# Interface mutations in a nanobody designed against an Aha1-like domain

The starting design was a 113-residue nanobody (VHH) modelled against a mostly helical surface of its target, an Activator of Hsp90 ATPase homologue 1/2-like C-terminal domain-containing protein.

Target: MDKFERPRLSALGALKRRAEEAVTDKPSFVYVTYIASTPEKVWEALTDADLTAAYWGHRNESDWRPGSRWAHVRTDGSGVEDVVGRVVESKPPTRLVATWAAPAEEDREDRHSRVTFEIQPYEDIVRLTVVHEDLNDEGERSQVGAGWPAVLSNLKSLLETGRTLPQEPWLVPSP

Starting nanobody: QVQLQESGGGLVQAGGSLRLSCAASGNDKPIFLMGWYRQAPGKEREFVAAILSNGGAFYADSVKGRFTISRDNAKNTVYLQMNSLKPEDTAVYYCASGSRKYWGQGTQVTVSS

In silico complex, binder last:
């Protein structure tokens, strides 16, 4: 929203609502998993680049403060960033919200999706909920719908057993 | 307040071995993730290896097969066994907590050709 255009918002609001109604039909994906762990350990696994390198095959690099940039960096020494975004909320150890974009679209806010991690403790387990919203089309939803279960299964294995799965689960061919 | 103290660095010929130790103190609970990092002159600090309290270990590609990280929870100590050392391994080696909140002072490893 343009914060310097308040007096013109009535007419622009109607146009923006029509555009937002088309955009609010953007696909989303939700995944819930349960991990024998603590919220602090799950938080560390999501935010520590060395841990994300181990179970996700990428270093998630950021200071994880609201407003800071984050990047999903290859582990092959190239420095190539496959995903970029901004931290929207960071409430350790329970809630992390970040935007998610292709590097070429980092400056295209209308192309950014949004990921929310919720970490809820219960006894000796946590429930980890991942909500990925504002995906650009059904193709992107299908891609993250394949990716999130694979990455999060690997995370679960690491935290529960000390080992990632014996094969990289995102390499499993589609049926 | 957690304190980390490295030891075991030194001068070694290429192909040789060293074992680094990192003793932790001041922690009320086992530290979940402990790691080794290194910094060569003029370079940024880089990840070497890390180990979880449940024994899960991971390594940078440059050291896989040559370095082994381990821990002794009873002694509150983490080890780095470094075999087949190369001149490129020359650096100051630092022990750190997983969030990199606490760091040791570092121990110099110098590998001569």
């Amino acid at each position: 929203m343009d914060k310097f255009e308040r007096p013109r918002l009535s007419a622009l609001g109607a146009l923006k609502r029509r555009a937002e109604e088309a955009v609010t039909d953007k696909p989303s994906f939700v995944y819930v998993t349960y991990i024998a762990s603590t919220p602090e350990k799950v938080w560390e696994a999501l935010t520590d680049a060395d841990l994300t390198a181990a179970y996700w095959g990428h270093r998630n690099e950021s200071d994880w403060r609201p407003g800071s940039r984050w990047a999903h960096v290859r582990t092959d020494g190239s420095g190539v960033e496959d995903v970029v975004g901004r931290v929207v909320e960071s409430k350790p150890p329970t809630r992390l919200v970040a935007t998610w974009a292709a590097p070429a679209e980092e400056d295209r806010e209308d192309r950014h999706s949004r990921v929310t991690f919720e970490i809820q403790p219960y006894e000796d387990i946590v429930r980890l909920t991942v909500v990925h919203e504002d995906l650009n089309d059904e193709g992107e939803r299908s891609q993250v719908g394949a990716g999130w279960p694979a990455v999060l299964s690997n995370l679960k294995s690491l935290l529960e057993t000390g080992r990632t799965l014996p094969q990289e689960p995102w390499l499993v061919p589609s049926p | 307040q957690v304190q980390l103290q490295e030891s075991g660095g030194g001068l070694v010929q290429a192909g040789g071995s060293l074992r680094l130790s990192c003793a932790a103190s001041g922690n009320d609970k086992p530290i979940f993730l402990m790691g080794w990092y290194r910094q060569a002159p003029g370079k940024e600090r880089e990840f070497v290896a890390a180990i979880l309290s449940n024994g899960g270990a991971f390594y940078a590609d440059s050291v896989k097969g040559r370095f082994t990280i381990s821990r002794d929870n009873a002694k509150n100590t983490v080890y780095l066994q470094m075999n087949s050392l190369k001149p490129e391994d020359t650096a100051v080696y630092y022990c750190a907590s997983g969030s990199r909140k606490y760091w040791g002072q570092g121990t110099q490893v110098t590998v001569s050709s």

Residues were numbered sequentially along each chain, without an antibody scheme. In CDR1, Phe32 lay against target Lys41, Glu44 and Leu159, and Leu33 against target Leu51. In CDR2, Leu52 met target Leu158, Phe58 covered target Leu51, Ala54 and Leu158, and Asn54 hydrogen-bonded to the backbone of target Leu159. Framework Tyr37 and Phe47 rested on target Asp50, the tyrosine adding a hydrogen bond. In CDR3, the Ser99 backbone bonded to target Glu44, and Arg100 formed a salt bridge with target Asp50.

All structures and binding effects were computed rather than measured. Each design was compared with its template, the best design up to that point.

## 1. Positions 29 and 100

Aspartate in place of Lys29, with glycine in place of Arg100, had a favorable predicted effect on binding. Position 29 had no stable target contact before or after. Losing Arg100 removed the salt bridge to target Asp50, but also a positive charge near target Arg59. Relief of that repulsion may have helped, although neither mutation was tested alone. Both were carried forward.

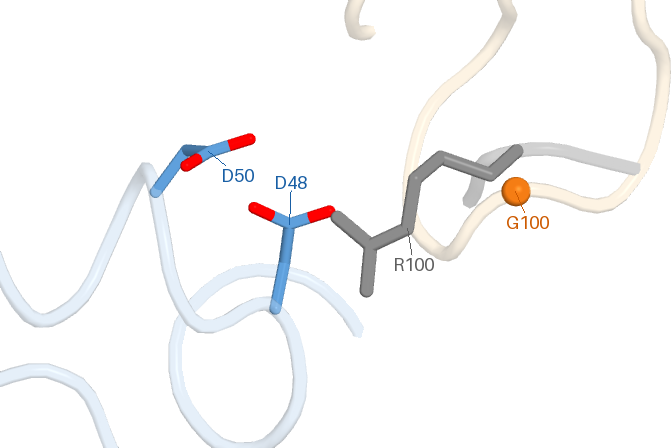
Glycine in place of Arg100 near target Asp48 and Asp50, with the old side chain gray, the new orange and target residues blue. Dashes in these pictures mark polar contacts in a single prediction; the description keeps to bonds found in a majority of the models.

## 2. Position 58

Isoleucine in place of Phe58 greatly hurt predicted binding. The template's ring lay across target Asp50, Leu51 and Ala54, whereas the variant could not be placed reliably. A branched aliphatic group probably could not reproduce that broad, flat contact. Phe58 was retained.

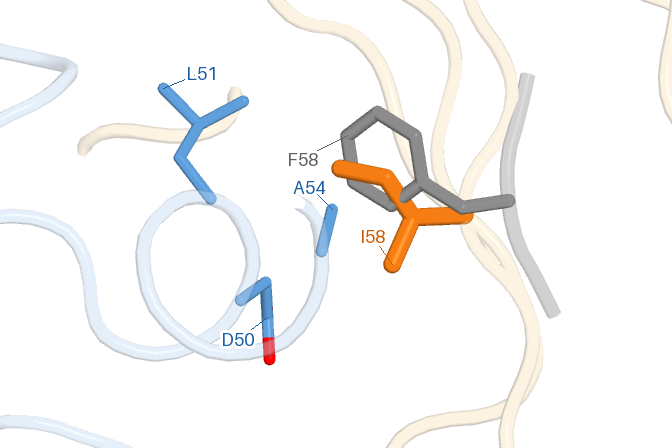
Isoleucine in place of Phe58, with target Asp50, Leu51 and Ala54.

## 3. Position 56

The design with glutamine in place of Gly56 was modelled as a weaker binder. Glycine had only grazed target Gly162, while glutamine lay against target Lys41 in a different binding pose. The shift suggested that the original arrangement did not readily accommodate this side chain, and the mutation was dropped.

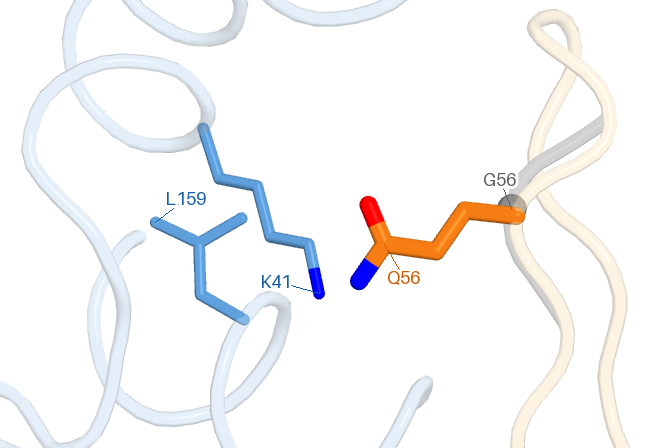
Glutamine in place of Gly56, with target Lys41 and Leu159 and the old binder superposed on the new pose.

## 4. Position 33

Relative to the template, glutamine in place of Leu33 gave better predicted binding. Leucine had touched target Asp48 and Leu51. Glutamine kept the Leu51 contact and hydrogen-bonded to Asp48. It plausibly suited this mixed surface because its methylenes can meet a hydrophobic neighbor while its amide donates to a carboxylate. This design became the template.

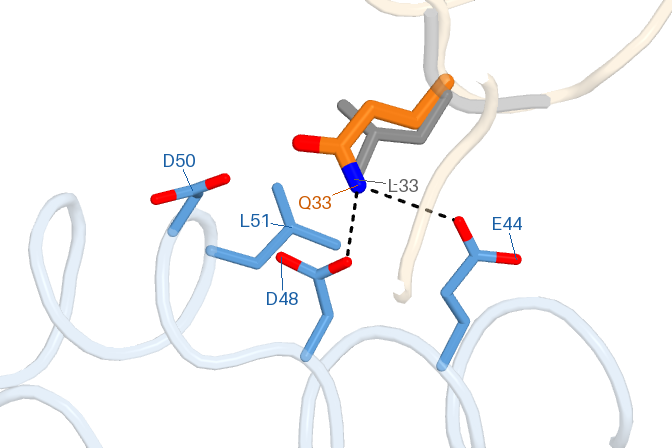
Glutamine in place of Leu33, with target Glu44, Asp48, Asp50 and Leu51.

## 5. Position 53

Aspartate in place of Ser53 improved predicted binding to the target. Serine had scarcely reached target Lys41, whereas aspartate formed a salt bridge with it. The charge pairing apparently outweighed the loss of hydrogen bonds that the template's Ser99 had made to target Asp48. Asp53 was carried forward.

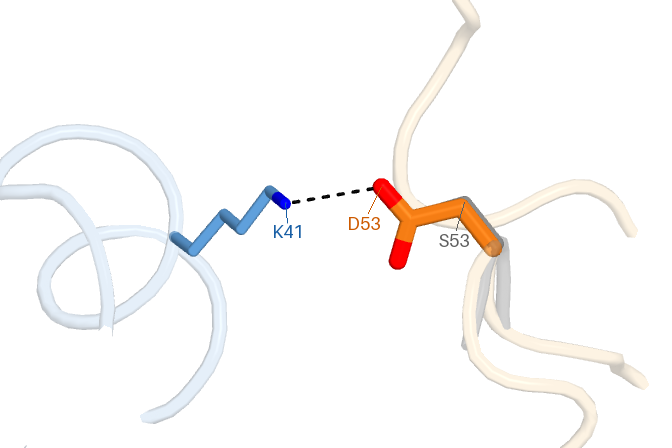
Aspartate in place of Ser53, with target Lys41.

## 6. Position 58

The computed effect of asparagine in place of Phe58 was unfavorable. The smaller, polar residue still touched target Ala54 but no longer reached Asp50 or Leu51, again pointing to a need for the ring's breadth. Isoleucine had fared worse still, so hydrophobicity alone seemed insufficient. The template was unchanged.

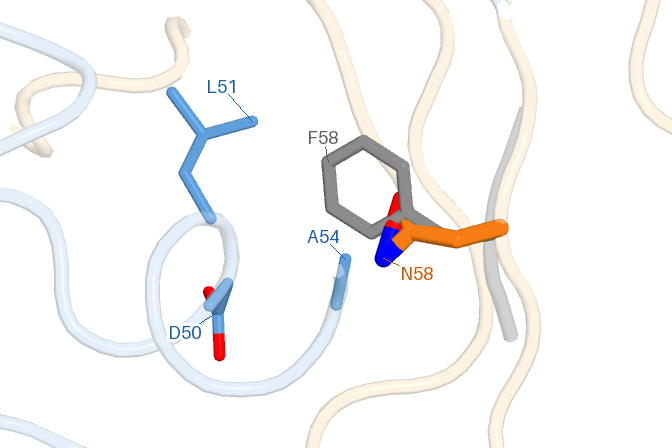
Asparagine in place of Phe58, with target Asp50, Leu51 and Ala54.

## 7. Position 32

Binding was modelled for tryptophan in place of Phe32, which hurt it severely. The indole kept the contacts with target Lys41, Glu44, Leu51 and Leu159 and added a hydrogen bond to Glu44. However, binder Gln33 lost the bond it made to Glu44 in the template, and binder Leu52 lost contact with target Leu51. The larger ring may have displaced its neighbors, and it was not kept.

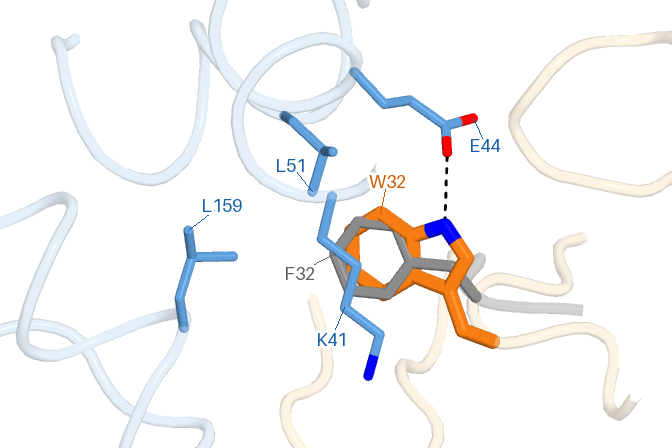
Tryptophan in place of Phe32, with target Lys41, Glu44, Leu51 and Leu159.

## 8. Positions 56 and 58

The design with serine in place of Gly56 and glycine in place of Phe58 was predicted to be a badly compromised binder. Gly56 had sat beside target Gly162 and Phe58 over target Asp50, Leu51 and Ala54, but the variant had no dependable binding mode. Loss of the ring was a likely cause, though serine may have contributed. Neither mutation was kept.

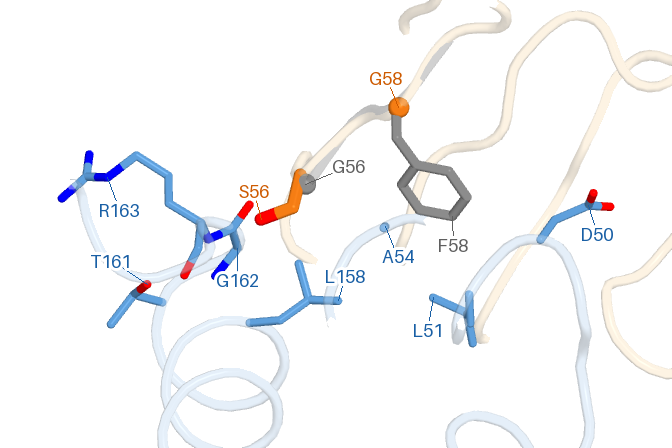
Serine in place of Gly56 and glycine in place of Phe58, superposed on the template's pose, with target Asp50, Leu51, Ala54, Leu158 and Thr161 to Arg163.

## 9. Position 32

Against the template, tyrosine in place of Phe32 gave far worse predicted binding. Phenylalanine had nestled among target Lys41, Glu44, Leu51 and Leu159, and adding a hydroxyl left the complex poorly defined. Together with the tryptophan result, this suggested little room for a larger or more polar ring. Phe32 stayed.

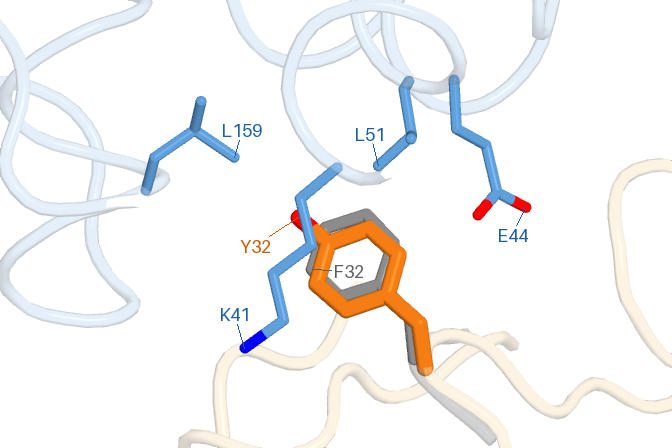
Tyrosine in place of Phe32, with target Lys41, Glu44, Leu51 and Leu159.

## 10. Position 52

Tryptophan in place of Leu52 strongly impaired predicted binding. Leucine had made hydrophobic contact with target Leu51 and Leu158. No credible pose emerged with tryptophan, perhaps because the rigid indole was too bulky there. Leu52 was retained.

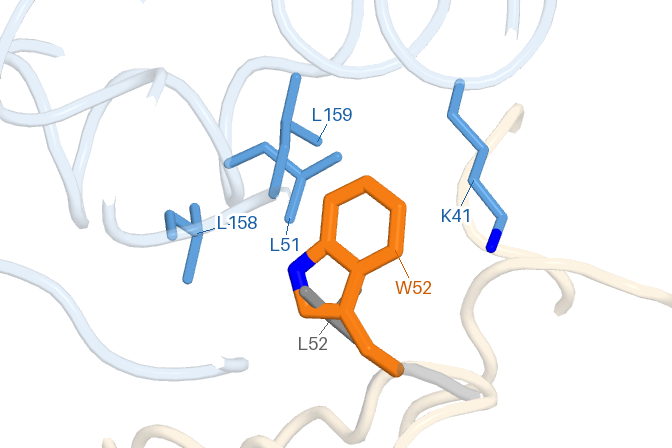
Tryptophan in place of Leu52, with target Lys41, Leu51, Leu158 and Leu159.

## 11. Position 98

Asparagine in place of Gly98 had a highly unfavorable predicted effect. This CDR3 glycine had only brushed target Glu44 and Asp48, yet the variant's placement was uncertain. Such slight contacts did not explain the result; the loop may need glycine's small size or backbone freedom. The template stood.

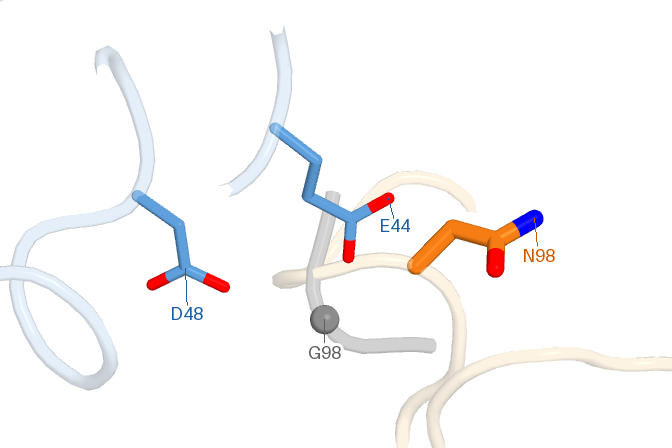
Asparagine in place of Gly98, superposed on the template's pose, with target Glu44 and Asp48.

## 12. Position 54

Methionine in place of Asn54 sharply reduced modelled binding. Asparagine had hydrogen-bonded to the backbone of target Leu158 and Leu159, and the variant lacked a reliable pose. Methionine's side chain has no hydrogen-bond donor and presumably could not replace this anchor. Asn54 was kept.

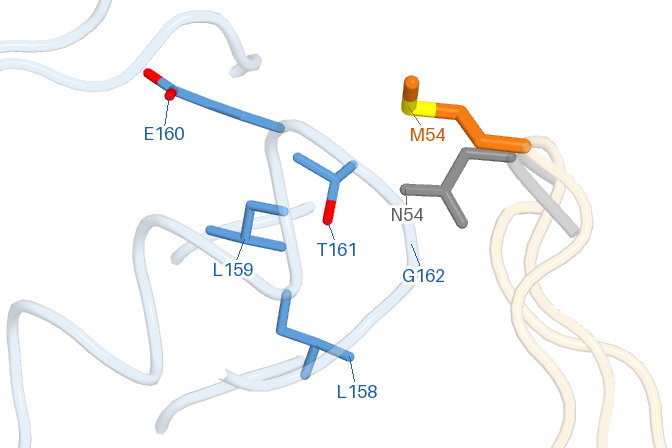
Methionine in place of Asn54, with target Leu158 to Gly162.

## 13. Positions 53 and 99

The design with glutamate in place of Asp53 and glycine in place of Ser99 was predicted to bind about as well as the template. Glutamate preserved the salt bridge to target Lys41, while the backbone hydrogen bond from position 99 moved from target Glu44 to Asp48. Both kinds of interaction survived, which may explain the tolerance. The template was not replaced.

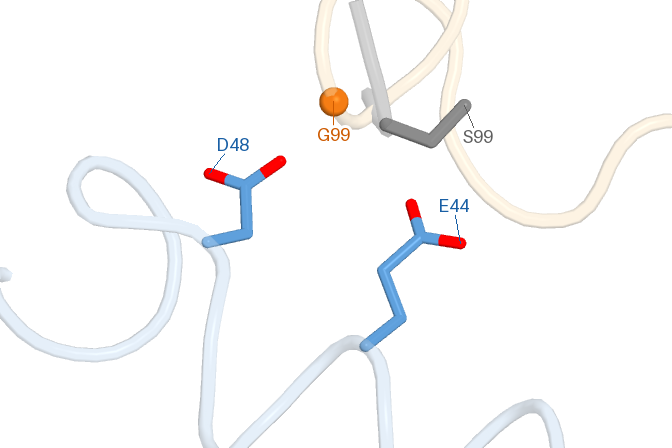
Glycine in place of Ser99, with target Glu44 and Asp48.

## 14. Position 53

Compared with the template, tryptophan in place of Asp53 was computed to bind far worse. It removed the charge partner of target Lys41, and no trustworthy pose remained. Because uncharged serine had supported a complex earlier, the added bulk probably mattered too. Asp53 stayed.

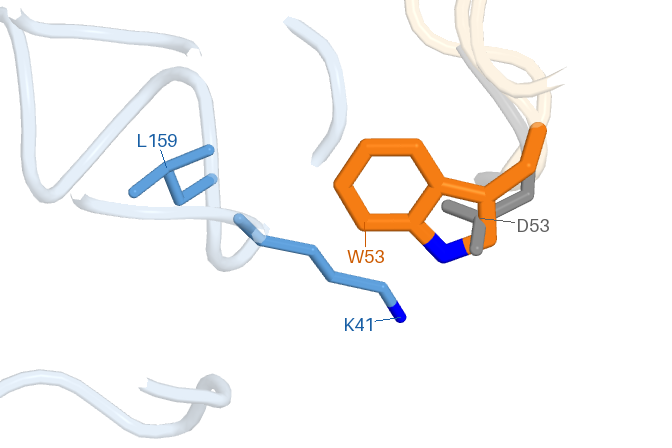
Tryptophan in place of Asp53, with target Lys41 and Leu159.

## 15. Positions 33 and 98

Proline in place of Gln33, with lysine in place of Gly98, severely impaired predicted binding. Gln33 had bonded to target Glu44 and Asp48 and touched Leu51, with Gly98 near the same acids. The variant could not be positioned with confidence despite lysine's complementary charge. Lost hydrogen bonds, a constrained backbone or crowding at position 98 could each have been responsible. Both mutations were discarded.

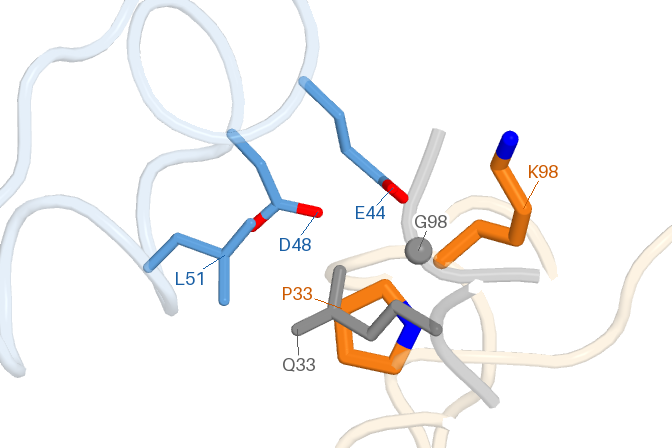
Proline in place of Gln33 and lysine in place of Gly98, with target Glu44, Asp48 and Leu51.

## 16. Position 33

The predicted effect of tyrosine in place of Gln33 was strongly unfavorable. Tyrosine lay against target Asp48, Asp50 and Leu51, hydrogen-bonding to Asp50 instead of Glu44 and Asp48. Binder Phe58 gained contact with target Leu158, and the binder's Ser99 backbone bonded to target Asp48. However, binder Leu52 and Phe58 both left target Leu51, and Phe58 also left Asp50. The new ring appeared to disturb the central packing, and Gln33 was retained.

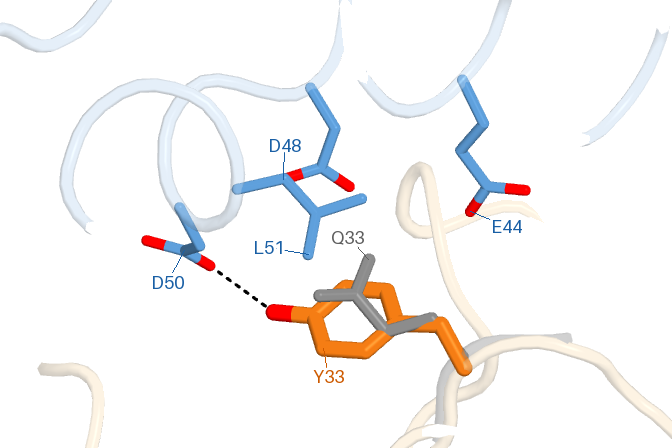
Tyrosine in place of Gln33, with target Glu44, Asp48, Asp50 and Leu51.

## The final design and the target's preferences

Design 5 was best overall, with far better predicted binding than the start and a confidently modelled interface. It carried Asp29, Gln33, Asp53 and Gly100.

Final nanobody: QVQLQESGGGLVQAGGSLRLSCAASGNDDPIFQMGWYRQAPGKEREFVAAILDNGGAFYADSVKGRFTISRDNAKNTVYLQMNSLKPEDTAVYYCASGSGKYWGQGTQVTVSS

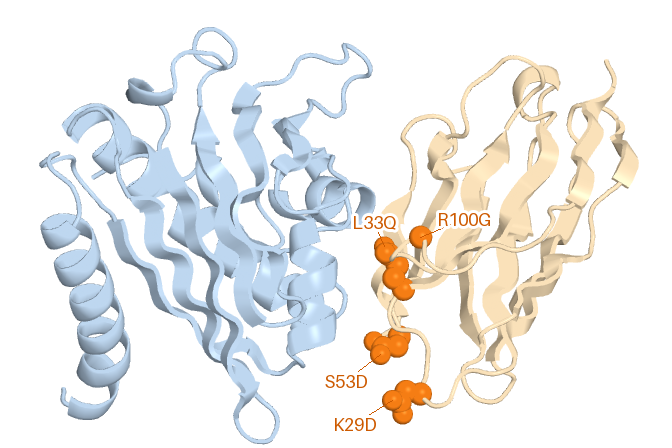
The final complex, with the target pale blue, the binder pale orange and side chains that differ from the start as orange spheres.

The predictions favored closely fitted hydrophobic residues over target Leu51, Ala54, Leu158 and Leu159: phenylalanine at binder positions 32 and 58, and leucine at 52. Around these they favored glutamine at 33 for target Glu44 and Asp48, an acid at 53 for target Lys41, and asparagine at 54 for the target backbone. Binder Tyr37 and Phe47 engaged target Asp50 but were never varied, and position 99 bonded through its backbone. Removing positive charge near target Arg59 may also have helped.

The predictions disfavored larger rings at binder position 32, bulky aromatics at 33, 52 and 53, loss of the Phe58 ring or Asn54 amide, and the replacements tried for Gly56 and Gly98. New polar contacts were favored where they left the neighboring hydrophobic packing intact.